User: The target is a bacterial HipA N-terminal subdomain 1 domain-containing protein.

Target sequence: MPNSSHALKSAGLSLASRNKRKADVFYQGLPAGVLEETDGGYKFTYNSDYLKTGKPISLSLPMQTEPFESTVLFPFFSGINSEGWYRDIICATKKIDPSDDFGILLVTGENTIGAVTVRGRGMQ

Starting minibinder: MTEEEKKKKTAYYLYSKILYYISNVINYSEDLVEKGISKDDIKKVKFNAEKALYFLKKFILFLEKN

The predicted pose of the binder on its target:
């Protein structure tokens, strides 16, 4: 099976050339929705079954069937990430661009103190 | 990075942290209503509320300076 790492080999290749990444988002273990990169930034979509719970994962992401779209990572998700010295260690150890909040989330998002966890899909 | 870019990055960071911890307070508080009260749930609510207040105070100070 061809892997997506081919797209990242070119000299000077930016994050914009990377295969679009996706993550499953859980609320206390229930599959709440999908967070994904798009051409214009990011998209979050609640799973249709999850909408029946009436429990939004964040004040900023109310229950709705339509996807949320943003040019930057939604602040709620960025807020999950560690900061300062510990963030620096994660980025150095995992070789993640420090400006790549989504990349950090994909590595660390399963072990959070909140009700919401994030699990990356695919070969991230 | 310019001073303006630093201010925008700081505002985004503080807002993101406030939003995250406040969302945790709401989520855990709803659990208390539905499932009854436990010491562990109370501790989680208190911790997240204190963190949200901490970052809110810093955000207010940031706005006063900028």
């Amino acid at each position: 099976m061809p892997n997506s790492s081919h797209a990242l080999k070119s000299a000077g290749l930016s994050l914009a050339s990377r295969n679009k990444r996706k993550a499953d988002v859980f609320y206390q273990g229930l599959p709440a929705g999908v967070l994904e990169e798009t051409d214009g930034g990011y998209k979050f979509t609640y799973n249709s079954d999850y909408l029946k719970t009436g429990k939004p994962i964040s004040l900023s992401l109310p229950m709705q069937t339509e996807p949320f779209e943003s040019t930057v990572l939604f602040p709620f998700f960025s807020g999950i990430n560690s900061e300062g010295w510990y963030r620096d260690i994660i980025c150095a150890t995992k070789k993640i661009d420090p400006s790549d909040d989504f990349g950090i989330l994909l590595v660390t998002g399963e072990n959070t103190i909140g009700a919401v966890t994030v699990r990356g899909r695919g070969m991230q | 990075m310019t001073e303006e870019e630093k201010k925008k990055k700081t505002a985004y960071y503080l807002y993101s942290k406030i939003l995250y911890y406040i969302s945790n307070v709401i989520n855990y508080s709803e659990d208390l209503v539905e499932k009854g009260i436990s010491k562990d749930d109370i501790k989680k609510v208190k911790f997240n509320a204190e963190k949200a207040l901490y970052f809110l105070k810093k955000f207010i100070l940031f706005l006063e300076k900028n």

Every structure and outcome here is predicted; none comes from measurement.

What happens with Ser16Ile, Tyr21Ser and Glu30Leu in the binder's first helix?

Expert: The starting design, our first reference, has no reliable pose, so the old residues have no known partners. This candidate is less likely to bind, by the model, and is also unplaced.

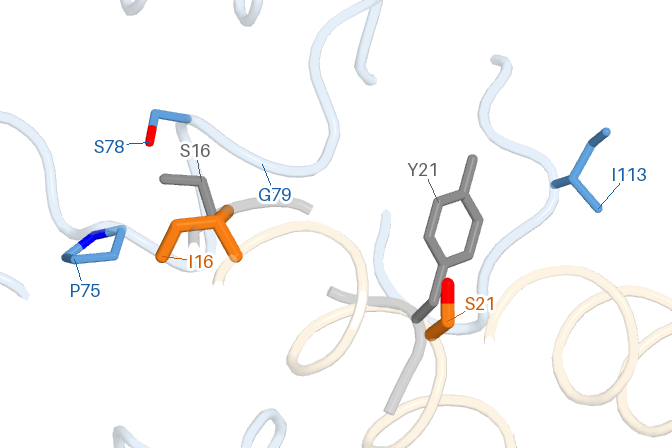
Ser16Ile and Tyr21Ser with target Pro75, Ser78, Gly79 and Ile113; old side chains are gray, new ones orange and target residues blue. Throughout, dashed lines are the polar contacts of just the one model drawn; the text counts only contacts that most of the models share.

User: And Ser16Asn alone?

Expert: Predicted binding becomes less likely, with no trustworthy contacts to explain why.

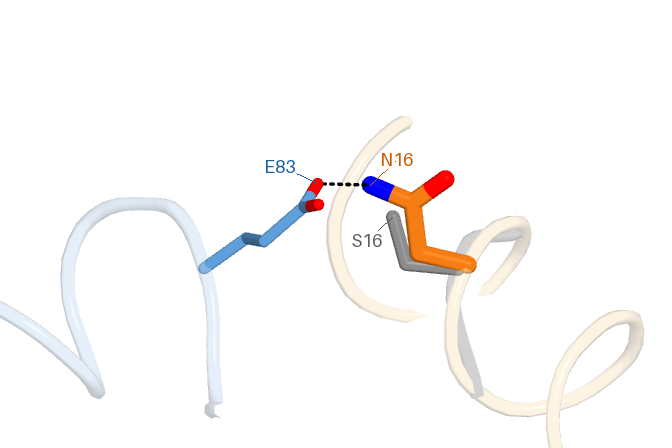
Ser16Asn with target Glu83, the old binder laid onto the new pose.

User: What about Leu19Phe with Asn27Glu?

Expert: The model rates this pair less likely to bind, and the pose stays uncertain.

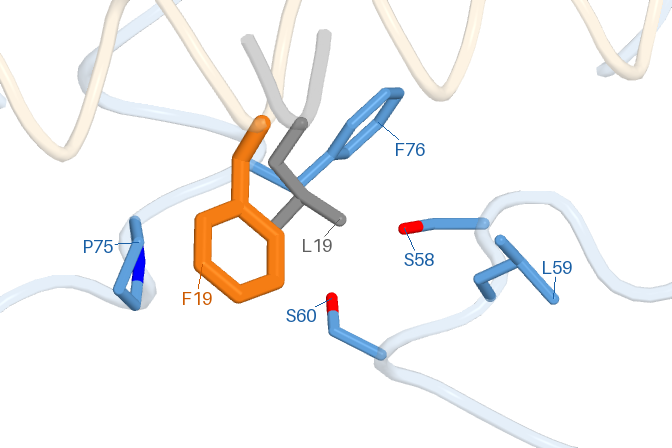
Leu19Phe with target Ser60, Pro75 and Phe76.

User: Tyr13Leu, Tyr15His and Lys17Glu?

Expert: Binding is predicted to be less likely. No dependable interface emerges to suggest a cause.

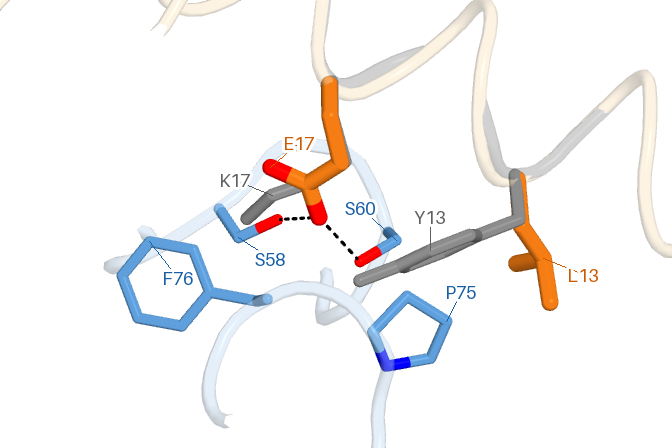
Lys17Glu and Tyr13Leu with target Ser58, Ser60, Pro75 and Phe76, the old binder laid onto the new pose.

User: Leu19Trp with Asn27Leu?

Expert: This candidate is less likely to bind, by the model, and remains unplaced. The starting design is still the reference.

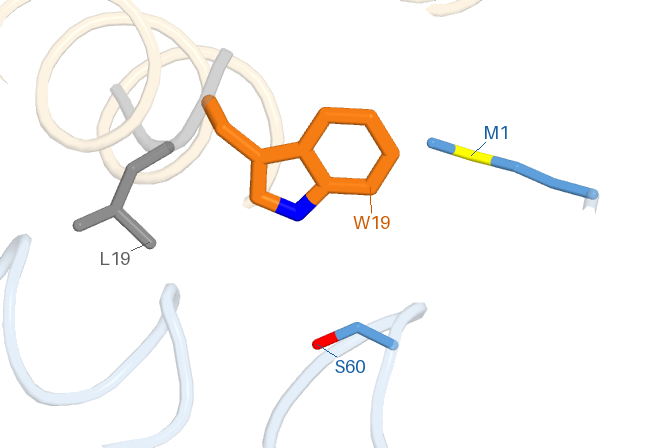
Leu19Trp with target Met1 and Ser60, the old binder laid onto the new pose.

User: And Asn27His alone?

Expert: The model finds it far more likely to bind, and it becomes the reference. A pose emerges in which His27 hydrogen-bonds to target Tyr27 and Gln28 and rests against both and Ala115. A ring that can both pack and hydrogen-bond probably anchors the helix.

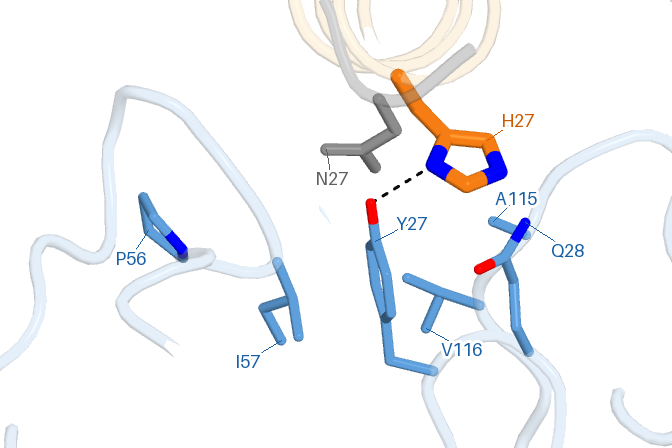
Asn27His with target Tyr27, Gln28 and Ala115.

User: What do Tyr12Phe, Tyr13Phe and Tyr28Phe do?

Expert: Tyr12 hydrogen-bonds to the target's Leu73 backbone and lies against Pro75 and Ser78. Tyr13 grazes target Glu83, while Tyr28 bonds to the Ile113 backbone and touches Gly114.

Together the substitutions make predicted binding more likely, giving a new reference. Phe12 sits on target Val72, Pro75 and Ser78, Phe13 on Glu83, and Phe28 on Gly114 and Ala115. Binder Lys17, Tyr21 and Phe55 lose contacts with target Glu83. Better nonpolar packing may outweigh the lost hydrogen bonds, though no single substitution can be credited.

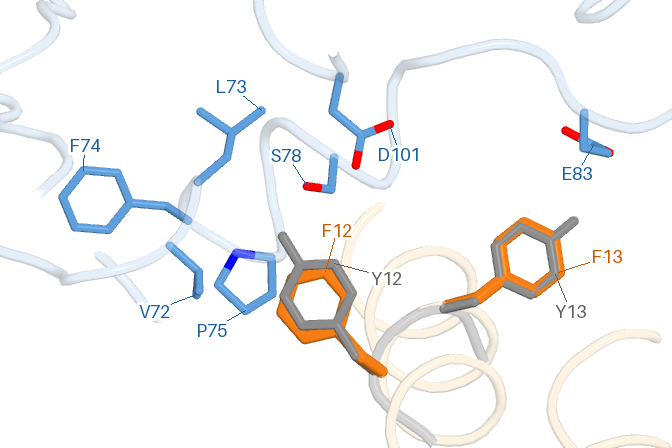
Tyr12Phe and Tyr13Phe with target Val72, Pro75, Ser78 and Glu83.

User: How does Ser23Thr fare?

Expert: Ser23 lies against target Phe76. The candidate is much less likely to bind, by the model. Thr23 touches target Ser58 as well as Phe76, but its extra methyl may crowd a tight spot.

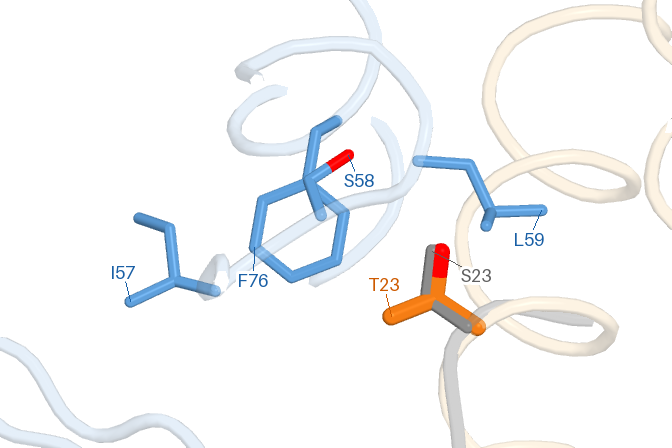
Ser23Thr with target Ser58 and Phe76.

User: His27Lys, Asp31Ser and Phe55Asn?

Expert: In the reference, His27 contacts target Tyr27, Ile57 and Ala115 and hydrogen-bonds to the Ile57 backbone. Asp31 bonds to target Gln28, and Phe55, in the second helix, brushes Glu83.

Predicted binding becomes far less likely, and the pose is no longer reliable. Losing the histidine is a plausible cause, since its arrival established the pose, but the other substitutions may contribute.

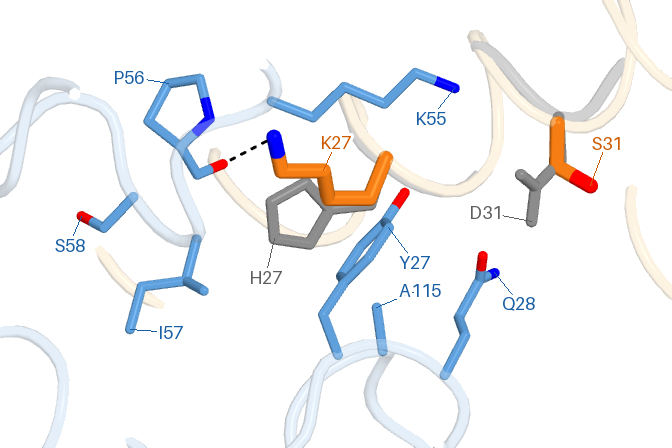
His27Lys and Asp31Ser with target Tyr27, Gln28, Ile57 and Ala115.

User: Phe12Gln, Phe13Leu and Glu34Asp?

Expert: Phe12 covers target Val72, Pro75 and Ser78, Phe13 meets Glu83, and Glu34 forms a salt bridge with Lys55. The model makes this candidate much less likely to bind and cannot place it with confidence. Removing the rings and shortening the acid could each cost contact.

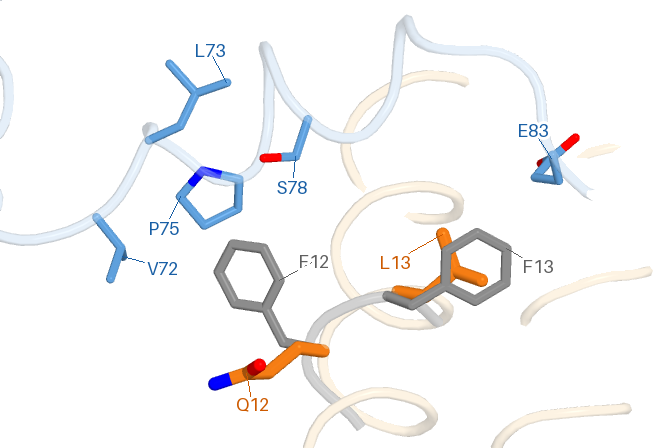
Phe12Gln and Phe13Leu with target Val72, Pro75, Ser78 and Glu83.

User: What if Ser23Thr comes with Asn48Ser?

Expert: Ser23 rests on target Phe76, and Asn48, in the second helix, skims Ile113. The pair is less likely to bind, by the model. Thr23 again meets target Ser58 and Phe76, while Ser48 has no lasting partner. Binder His27 loses its bond to the target's Ile57 backbone, and Glu30 its bridge to Lys55, perhaps because threonine nudges the helix. The contacts don't explain why the drop is milder than with Ser23Thr alone.

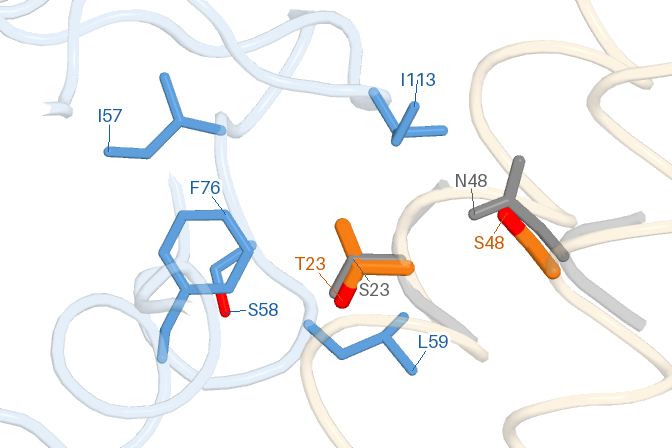
Ser23Thr and Asn48Ser with target Ser58, Phe76 and Ile113.

User: Asn24Asp, Glu30Asp and Asn48Ser?

Expert: Asn24 lightly touches target Ile113, Gly114 and Ala115, Glu30 pairs with Lys55, and Asn48 skims Ile113. Binding is predicted to be far less likely, with no dependable pose. Asp24 may put charge beside a nonpolar loop, and Asp30 may fall short of the lysine.

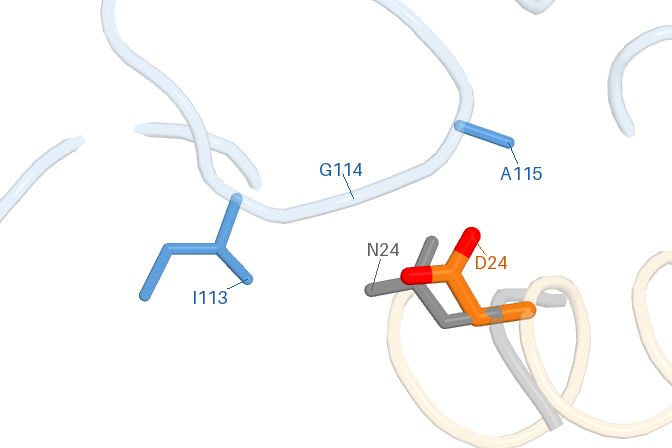
Asn24Asp with target Ile113, Gly114 and Ala115.

User: Asn24Gln, His27Pro and Glu30Asp?

Expert: Asn24 borders that same loop, His27 sits against target Tyr27, Ile57 and Ala115, and Glu30 bridges to Lys55. The model judges binding much less likely, and the pose becomes uncertain. Proline removes the histidine ring and tends to break helices, making it a suspect, though it is not tested alone.

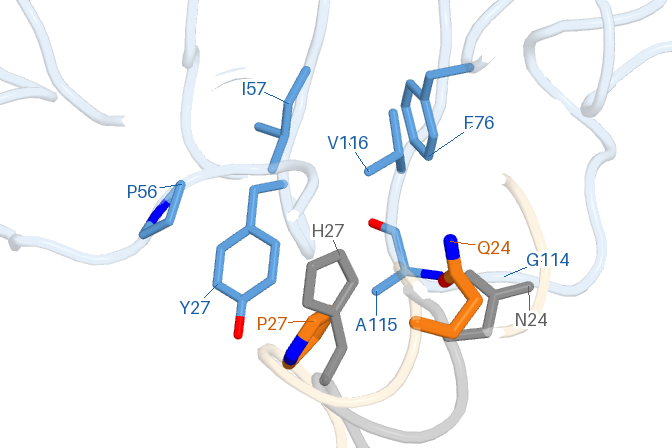
His27Pro and Asn24Gln with target Tyr27, Ile57, Gly114 and Ala115.

User: What about Leu19Tyr?

Expert: Leu19 nestles against target Ser60, Pro75 and Phe76. With tyrosine, the binder is far less likely to bind, by the model, and has no reliable placement. The larger ring probably doesn't fit.

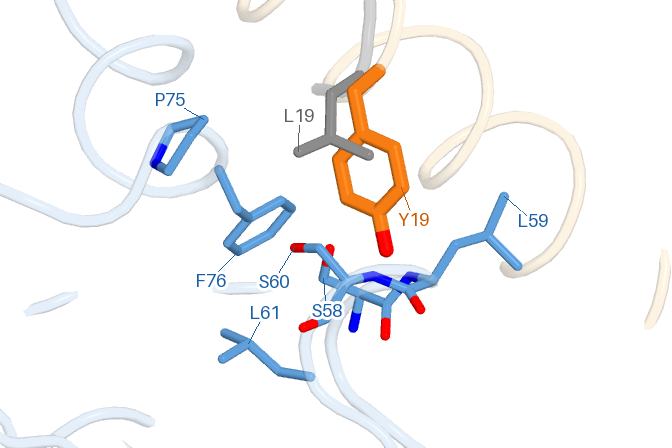
Leu19Tyr with target Ser60, Pro75 and Phe76, the variant laid onto the earlier design's pose.

User: Phe12Val?

Expert: Phe12 spans target Val72, Pro75 and Ser78. Predicted binding is much less likely after this substitution. Val12 keeps no consistent contact, and farther along the helix, binder Glu30 and Lys35 lose their links to target Lys55 and Gln28. Valine seems too short to reach the patch, so being hydrophobic is apparently not enough.

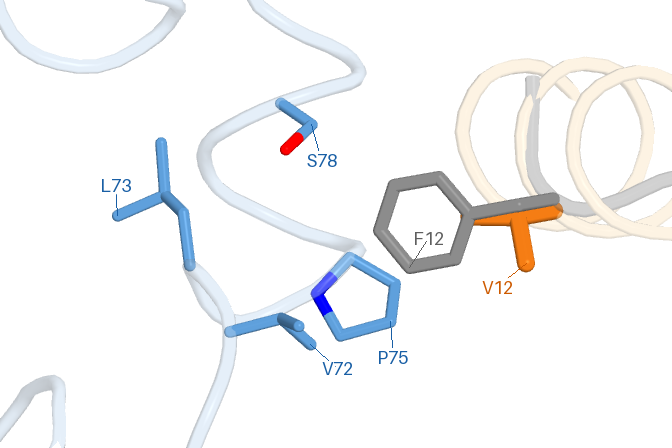
Phe12Val with target Val72, Pro75 and Ser78.

User: Ser16Tyr with Ser23His?

Expert: Ser16 hydrogen-bonds to the target's Pro75 backbone and lies against Pro75 and Ser78, while Ser23 touches Phe76. The model rates the pair far less likely to bind and finds no convincing pose. Either ring could be too bulky where the helix runs close to the target.

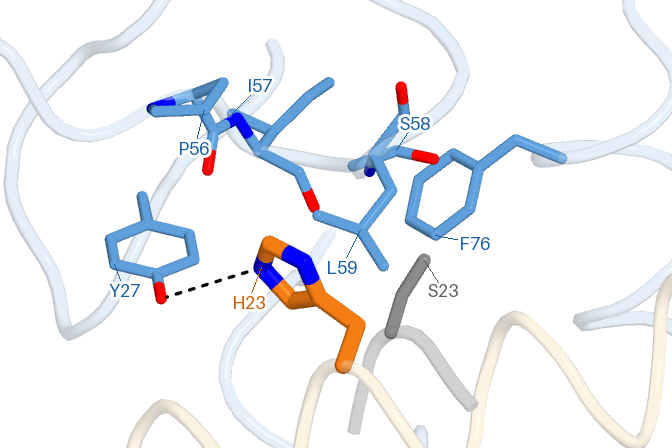
Ser23His with target Ser58, Leu59 and Phe76.

User: Phe47Val, in the second helix?

Expert: Phe47 leans on target Ile113. The candidate is about as likely to bind, by the model, so the reference stays. Val47 only grazes that isoleucine, suggesting the contact is peripheral.

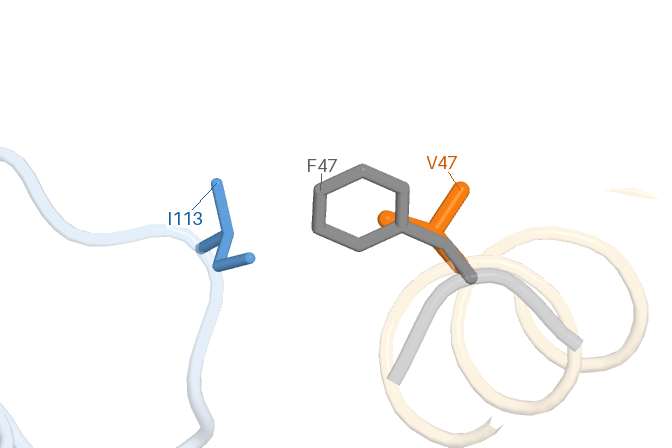
Phe47Val with target Ile113.

User: Asn24Ala with Glu34Gln?

Expert: Asn24 skirts target Ile113, Gly114 and Ala115, and Glu34 makes a salt bridge with Lys55. Binding becomes much less likely in the prediction. Ala24 just brushes target Gly114, Gln34 offers Lys55 a neutral hydrogen bond, and binder Glu30 loses its bridge too. Lost charge pairing is a plausible cause, although the alanine may also matter.

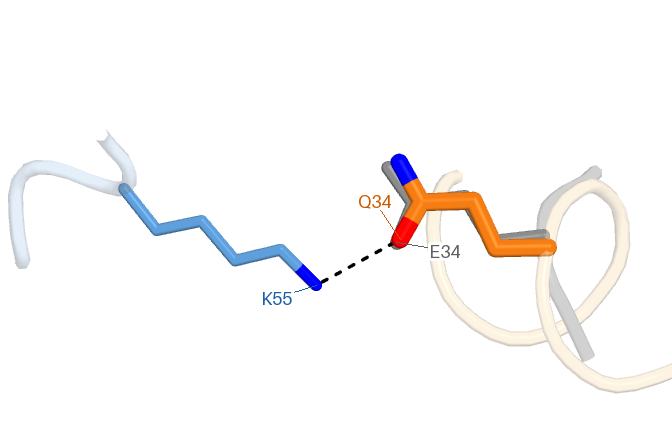
Glu34Gln with target Lys55.

User: And Leu19Val with Leu61Lys?

Expert: Leu19 contacts target Ser60, Pro75 and Phe76, while Leu61, in the second helix, has no regular target partner. This candidate is more likely to bind, by the model, and becomes the reference.

Val19 touches target Phe76, and Lys61 stays off the interface. Binder Tyr20 gains packing against target Ile113, and Ser23 now touches and hydrogen-bonds to Ser58, while Ser16 loses its bond to the Pro75 backbone. The smaller valine may let the helix settle better, but its effect cannot be separated from the lysine's.

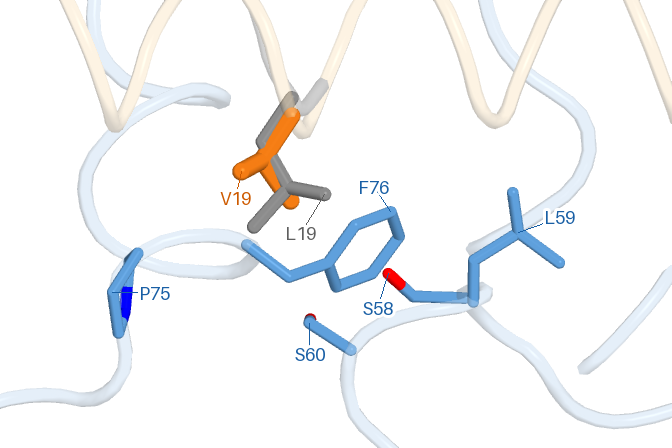
Leu19Val with target Ser60, Pro75 and Phe76.

User: Which design is best overall?

Expert: That last candidate, which carries Tyr12Phe, Tyr13Phe, Leu19Val, Asn27His, Tyr28Phe and Leu61Lys. It has a confidently predicted interface and is far more likely to bind than the start, by the model.

Final sequence: MTEEEKKKKTAFFLYSKIVYYISNVIHFSEDLVEKGISKDDIKKVKFNAEKALYFLKKFIKFLEKN

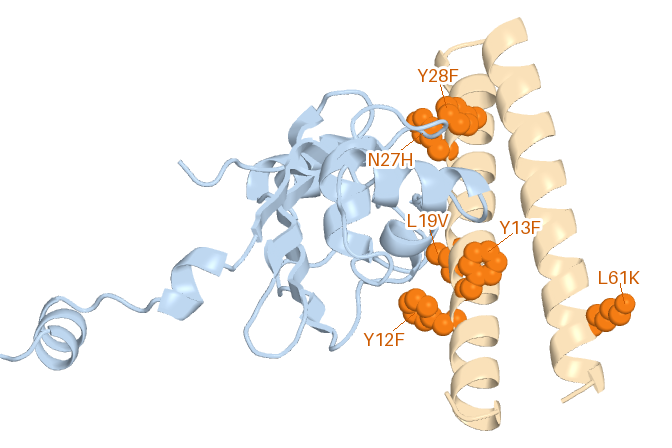
The final complex, with the target pale blue, the binder pale orange and side chains that differ from the start as orange spheres.

User: What does this target want from a binder?

Expert: The predictions favor an interface carried by the first helix. The clearest preferences are histidine at binder position 27, against target Tyr27 and Ala115, and an aromatic ring at 12, over target Val72, Pro75 and Ser78. Phenylalanines at 12, 13 and 28 are favored as a group.

Near target Phe76, modest size seems best: serine at binder position 23, and valine or leucine at 19. Binder Ser16 also lies close against the target, while Tyr20 packs on target Phe76, Gly79, Ile80 and Ile113.

Polar contacts complete the modelled interface. Binder Glu30 and Glu34 pair with target Lys55, Asp31 and Lys35 bond to target Gln28, and Lys17 pairs with target Glu83. Binder position 47 tolerates a smaller side chain.

The predictions argue against valine at 12, tyrosine at 19 and threonine at 23. Less certainly, because these substitutions come in combinations, they disfavor replacing His27, enlarging Ser16, changing Asn24, and shortening or neutralizing the glutamates that face the target's Lys55.